# Shaping a Nanobody Against a DUF4325 Protein

The target is a DUF4325 domain-containing protein from Candidatus Nealsonbacteria bacterium, possibly just one domain of it. The site combines strands bearing hydrophobic and aromatic side chains with neighbouring loops.

Target sequence: MTIIIRKLDNTENEYLAYTKSLCGKSTYFLYFEDNIWGAVTLHKFIEMLENFFEQDKAKVIIGDKSLTVKNKMVLDLIKKDQDEC

Starting nanobody: QVQLVETGGGLVQAGGSLRLSCAASGNIFNIINMGWYRQAPGKQRELVAAIFENGYIFYADSVQGRFTISRDNAKNAVYLQMNSLTPEDTAVYFCNANQLLGVRTPSHANYWGQGTQVTVSS

The predicted pose of the binder on its target:
Amino acid sequence: MTIIIRKLDNTENEYLAYTKSLCGKSTYFLYFEDNIWGAVTLHKFIEMLENFFEQDKAKVIIGDKSLTVKNKMVLDLIKKDQDEC
Amino acid sequence: QVQLVETGGGLVQAGGSLRLSCAASGNIFNIINMGWYRQAPGKQRELVAAIFENGYIFYADSVQGRFTISRDNAKNAVYLQMNSLTPEDTAVYFCNANQLLGVRTPSHANYWGQGTQVTVSS
Repeated sequence: MTIIIRKLDNTENEYLAYTKSLCGKSTYFLYFEDNIWGAVTLHKFIEMLENFFEQDKAKVIIGDKSLTVKNKMVLDLIKKDQDEC
Repeated sequence: QVQLVETGGGLVQAGGSLRLSCAASGNIFNIINMGWYRQAPGKQRELVAAIFENGYIFYADSVQGRFTISRDNAKNAVYLQMNSLTPEDTAVYFCNANQLLGVRTPSHANYWGQGTQVTVSS
């Protein structure tokens, strides 16, 4: 699964992403800043993710769906996906 | 060292279509994503579309529904089908690949093609 996270206010054009390889052998934590994707550790991803939430909420994109979620829910979704392979 | 070569740019009338191609060669292991970016004169480079290793696709809002990114893993190539073109789509289009170089202390490299000009006339 791939999860895209953005701030509720999308003015800065910044994204975080979790993505898992086909069949789940590898996972990647990514950020989009200055109009380019980069890779980060899980530790750095969690740190950046905390700065993404306004009033404990952010926008999550999965496939073609967009949801407003709390910080805890993002980490729970990632954990569930990591366990499903 | 990854080399990217774009083809398929050109001049097209508004409402027309173009298909861009990007072939990757060299040390092409551990590519996290590939994508298309564009830069119009006097503007910052912007993401158009990206395709991730697992097949997930991300589009910029301005091209959603008009552009389609696809991949041929056997050829290590990505494509951008551009439909319903408008003069605002005029730009140099760049192919990009993001390669993971290390896992424990993750590092990555971004590789860029030289770009292909797309011009949409009214």

Every structure and binding effect here comes from computation rather than measurement. Numbering is sequential along each chain, following no antibody scheme.

The target's strands contribute I4, T19, Y28, L30, I36 and W37, and its loops add T2, S21, T41 and G63. Mutated residues always belong to the nanobody, and each design is built from, and compared with, the best design so far.

## Design 1

Q: In CDR1, N33 grazes target L30 and W37. In CDR2, E53 contacts target S21, and Y56 covers target T2, I4 and G63. What does N33W+E53D+Y56L do?

A: It is predicted to be harmful. No reliable pose emerges, so contacts cannot explain the loss.

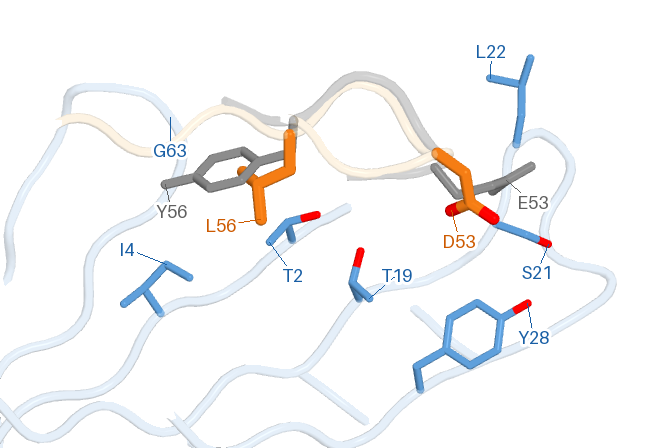
Y56L and E53D overlaid on the earlier pose near target T2, I4 and S21, with old side chains gray, new ones orange and target residues blue. Throughout, dashed lines are the polar contacts of just the one model drawn; some don't hold up in repeat predictions, and the text doesn't count them.

## Design 2

Q: E53 rests against target S21, while CDR3's S107 has no lasting contact. How does E53P+S107D fare?

A: The modelled interface improves, and both mutations are carried forward. P53 meets target Y28, while D107 stays unengaged. Nanobody Y37 gains contact with target I36 and a hydrogen bond to target W37's backbone, and nanobody L47 also reaches W37. Some contacts with target N35, I36 and T41 disappear. Proline may stiffen CDR2 favorably, though its effect is not isolated.

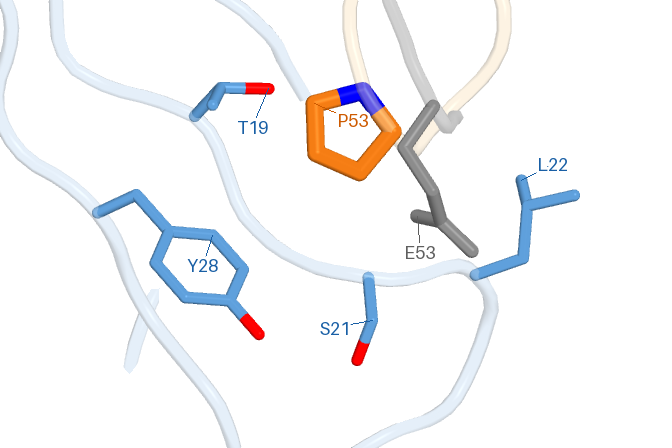
E53P beside target S21 and Y28.

## Design 3

Q: CDR2's F58 touches target Y15 and W37. In CDR3, N98 hydrogen-bonds to target W37's backbone, and L100 lacks a steady partner. What follows from F58R+N98I+L100T?

A: It is predicted to boost binding greatly, and all three mutations are kept. R58 lies against target I4, I98 covers target W37 and G38, and T100 brushes target Y28. Nanobody R45 regains a backbone hydrogen bond to target N35, and nanobody Y56 regains target G63, while nanobody N54 loses its bond to target T19. Hydrophobic packing against the tryptophan may outweigh the lost hydrogen bonds, but credit belongs to the set.

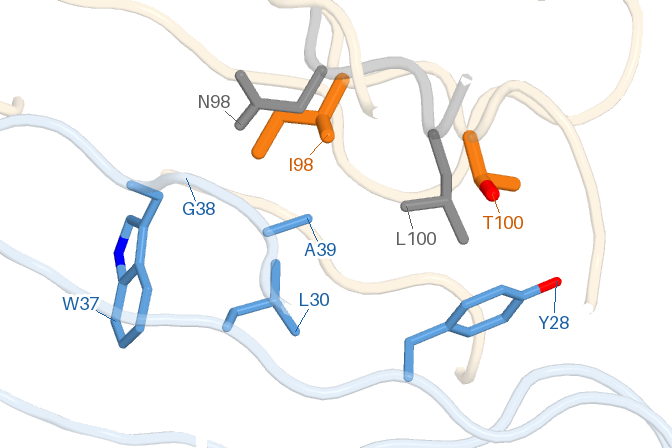
N98I and L100T near target Y28, W37 and G38.

## Design 4

Q: CDR2's F52 sits among target T2, T19, L30 and W37, and T100 skims target Y28. What about F52M+T100A?

A: This is expected to be a much weaker binder, with no dependable pose. Flexible methionine may be a poor substitute for a flat ring.

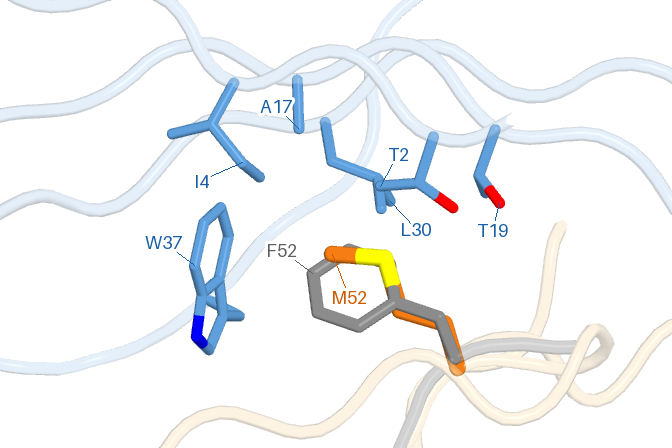
F52M among target T2, T19, L30 and W37.

## Design 5

Q: CDR2's A50 just reaches target W37, which F52 also contacts. What happens with A50R+F52Y?

A: The pair is predicted to be very damaging. The nanobody's placement becomes uncertain; a long charged side chain and an added hydroxyl may both fit badly beside the tryptophan.

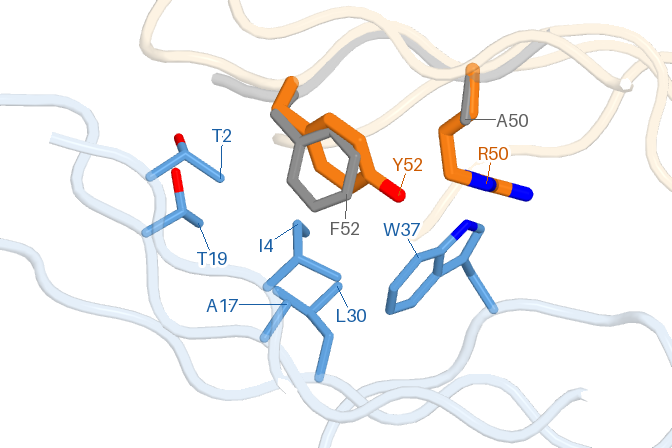
F52Y and A50R overlaid on the earlier pose near target L30 and W37.

## Design 6

Q: F52 lies across target T19, L30 and W37, while CDR3's N110 grazes target W37 and G38. Where does F52S+N110L lead?

A: It is predicted to diminish binding sharply, leaving no trustworthy pose. Small, polar serine probably cannot cover the hydrophobic patch, although leucine may contribute to the loss.

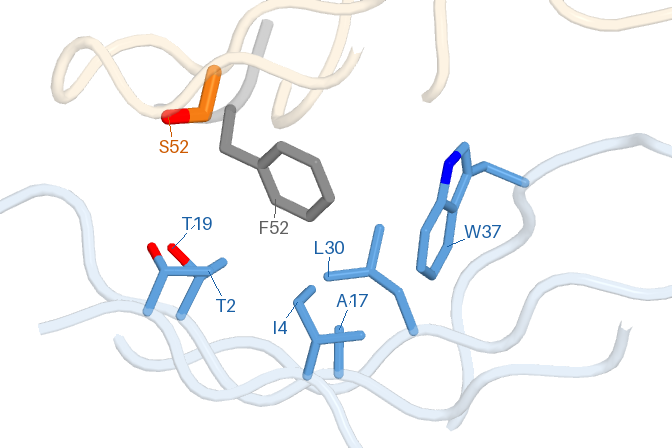
F52S overlaid on the earlier pose near target T19, L30 and W37.

## Design 7

Q: Y56 covers target T2, I4 and G63, R58 touches target I4, and CDR3's P106 brushes target T41. What does Y56I+R58K+P106D bring?

A: The modelled interface deteriorates greatly. I56 retains only target T2, and K58 shifts to target Y15. D106 hydrogen-bonds to target T41, and nanobody F52 gains target A17. Losing coverage of target I4 and G63 plausibly costs more than these gains repay.

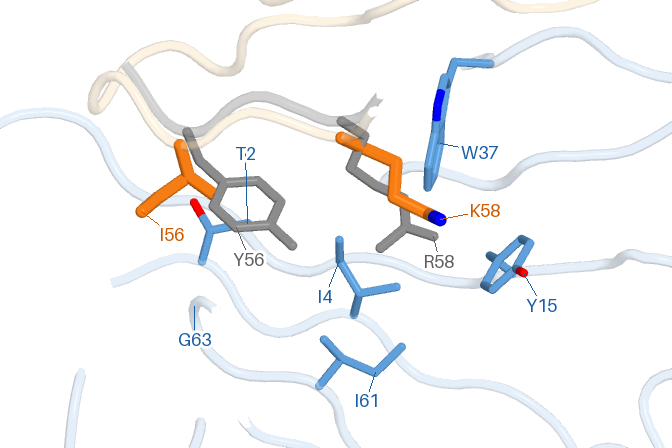
Y56I and R58K near target T2, I4, Y15 and G63.

## Design 8

Q: F52 adjoins target L30 and W37, CDR2's N54 hydrogen-bonds to target T2, and CDR3's H108 touches target A39. How does F52Y+N54M+H108W fare?

A: A far weaker binder is expected. No convincing pose shows why, though methionine lacks asparagine's hydrogen-bonding amide and both other mutations add bulk.

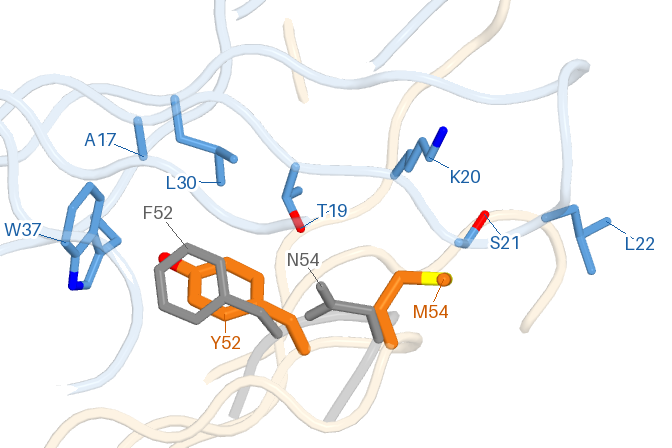
F52Y and N54M overlaid on the earlier pose near target T19, K20 and W37.

## Design 9

Q: P53 rests on target T19 and Y28, N54 bonds to target T2, and P106 skims target T41. What about P53Y+N54S+P106L?

A: It is predicted to be very harmful. Y53 contacts target K20 and Y28, S54 touches target M1 and hydrogen-bonds to target T2 and T19, and L106 meets target T41. Further packing appears on target L30 and I4. These contacts do not explain the result: a busier interface need not be a better one.

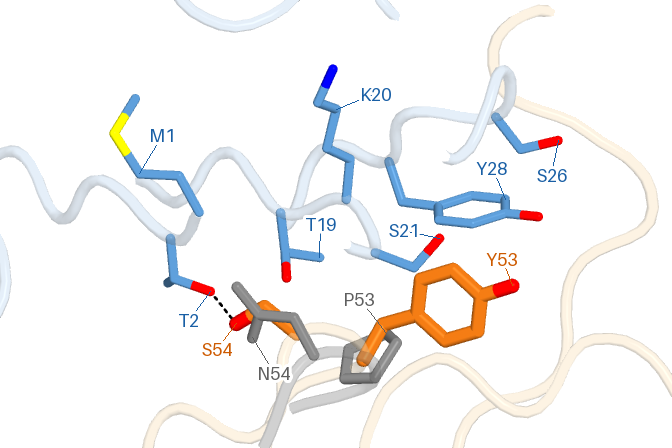
N54S and P53Y near target M1, T2, K20 and Y28.

## Design 10

Q: A50 grazes target W37, P53 contacts target T19 and Y28, and R58 meets target I4. What does A50E+P53K+R58V do?

A: The combination is predicted to diminish binding severely, and the pose is unresolved. Possible causes include a charge beside the tryptophan and a looser CDR2.

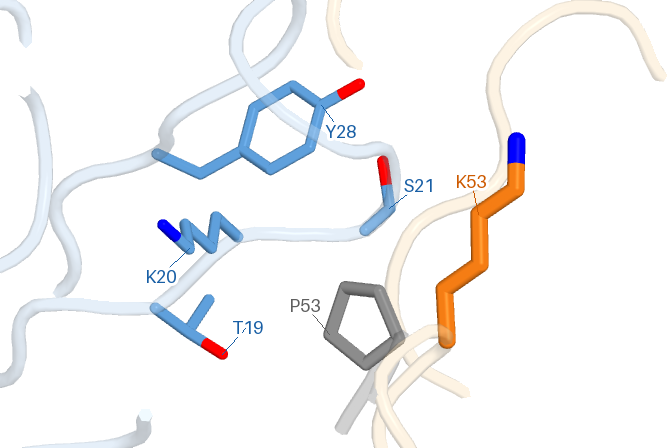
P53K overlaid on the earlier pose near target T19 and Y28.

## Design 11

Q: CDR1's I32 leans on target Y28, and F52 on target T2, T19, L30 and W37. What follows from I32K+F52Y?

A: This is predicted to be highly damaging, with no credible pose. Tyrosine at 52 again accompanies a large loss, suggesting its hydroxyl fits poorly, but it has never been changed alone.

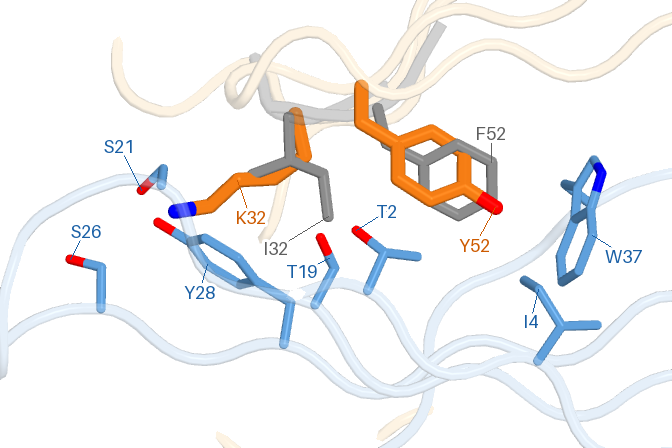
F52Y and I32K overlaid on the earlier pose near target T19, Y28 and W37.

## Design 12

Q: N33 lightly touches target L30, CDR3's T105 brushes target T41, and N110 skims target W37 and G38. How does N33K+T105E+N110Y fare?

A: It is expected to be a much weaker binder and cannot be placed reliably. Light contact may not mean room for larger or charged side chains.

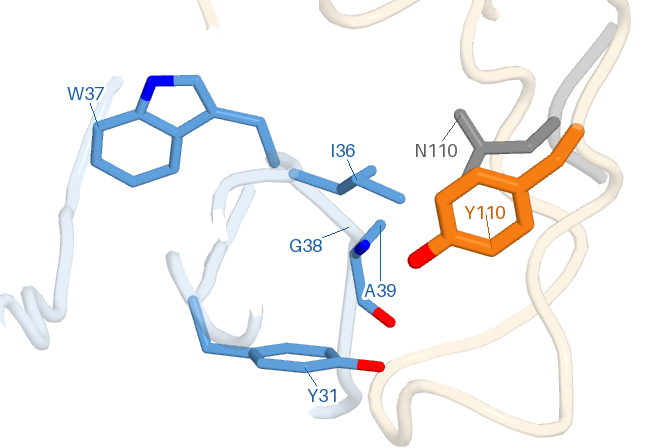
N110Y overlaid on the earlier pose near target I36, W37 and G38.

## Design 13

Q: CDR1's I28 and CDR3's G102 and R104 make no persistent target contact. What happens with I28T+G102Y+R104Y?

A: The set is predicted to be advantageous and joins the best design so far. None of the new residues steadily touches the target either, so contacts leave the gain unexplained.

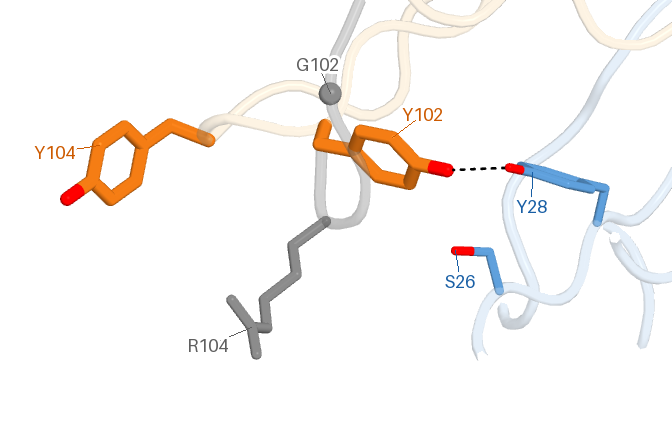
G102Y and R104Y with target S26 and Y28.

## Design 14

Q: N33 brushes target L30, and P53 sits against target T19 and Y28. Where does N33K+P53D lead?

A: It is predicted to be very harmful, and no clear pose forms. Charge may suit this largely uncharged surface poorly, and proline's rigidity may be missed.

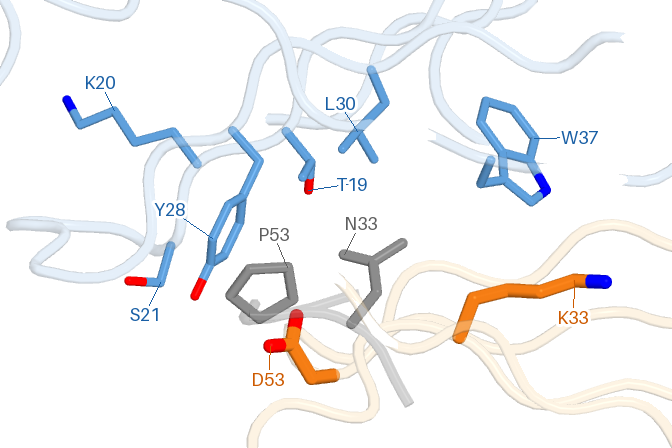
P53D and N33K near target T19, Y28 and L30.

## Design 15

Q: N33 grazes target L30, and Y102 has no steady partner. Y56 covers target T2, I4 and G63, now also hydrogen-bonding to that glycine's backbone. What about N33R+Y56W+Y102S?

A: A far weaker binder is expected, with its placement in doubt. Tryptophan lacks tyrosine's hydroxyl, and arginine may crowd position 33.

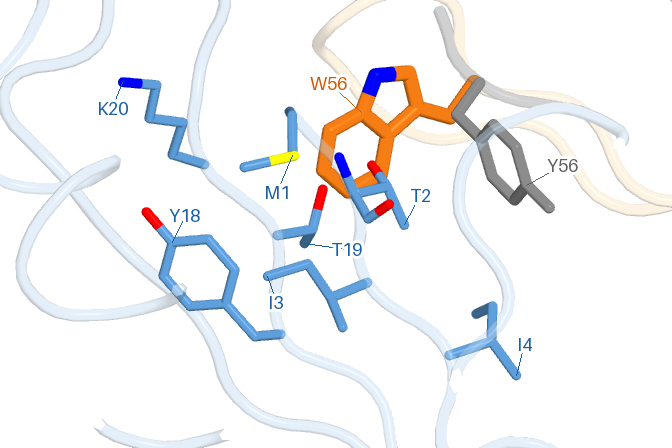
Y56W overlaid on the earlier pose near target T2, I4 and T19.

## Design 16

Q: F52 contacts target T2, I4, T19, L30 and W37, and P53 meets target T19 and Y28. H108 lies on target G38 and A39, bonding to the latter's backbone. What does F52L+P53E+H108R do?

A: It is predicted to diminish binding greatly. With no dependable pose, one can only infer that leucine's hydrophobicity and arginine's hydrogen-bonding ability may not replace the shapes lost.

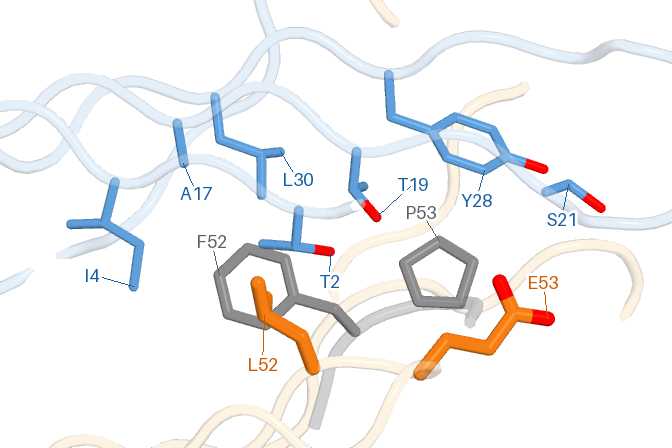
F52L and P53E near target I4, T19, Y28 and L30.

## Design 17

Q: P53 touches target T19 and Y28, Y56 bonds to target G63's backbone, and P106 rests on target T41. How does P53G+Y56F+P106F fare?

A: It is predicted to be severely damaging, and the pose is uncertain. Removing both prolines may loosen the loops, while phenylalanine cannot make tyrosine's side-chain hydrogen bond.

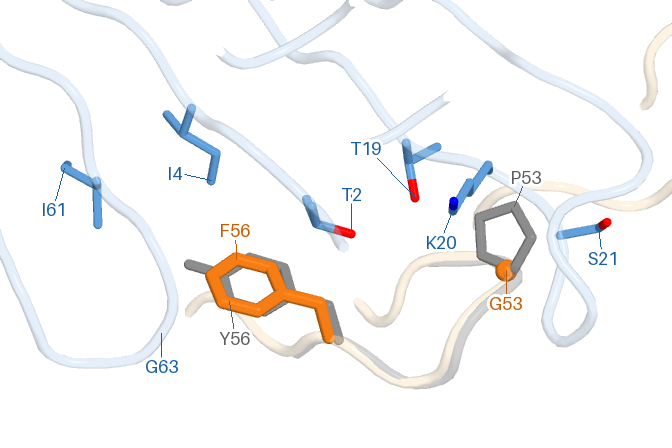
Y56F and P53G near target T2, I4, T19 and G63.

## What this target wants

The best overall is design 13, which carries I28T+E53P+F58R+N98I+L100T+G102Y+R104Y+S107D. Its interface is confidently modelled, and it is expected to be a much stronger binder than the starting nanobody.

Final sequence: QVQLVETGGGLVQAGGSLRLSCAASGNTFNIINMGWYRQAPGKQRELVAAIFPNGYIRYADSVQGRFTISRDNAKNAVYLQMNSLTPEDTAVYFCNAIQTLYVYTPDHANYWGQGTQVTVSS

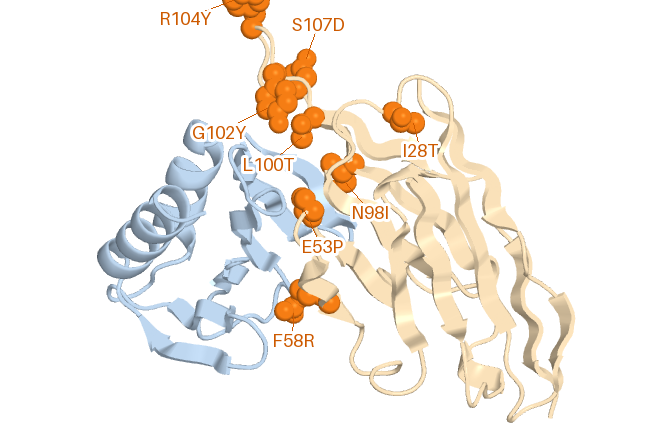
The final complex, with the target pale blue, the nanobody pale orange and side chains that differ from the start as orange spheres.

The predictions favor a CDR2 with phenylalanine at 52 over target I4, L30 and W37, and rigid proline at 53 against target T19 and Y28. Polar N54 bonds to target T2, Y56 offers a ring and a hydroxyl near target I4 and G63, and R58's long side chain also covers target I4.

In CDR3, they favor hydrophobic I98 on target W37, small T100 by target Y28 and P106 on target T41, with H108 and N110 bonding to the target backbone. Nanobody I32 adds nonpolar contact with target Y28, and framework Y37, R45, L47 and W112 surround target I36 and W37.

They disfavor replacing nanobody F52, P53 or Y56, even with similar residues, and placing bulk or charge at positions 33 and 50. Because mutations always come in groups, each single-position preference remains an inference.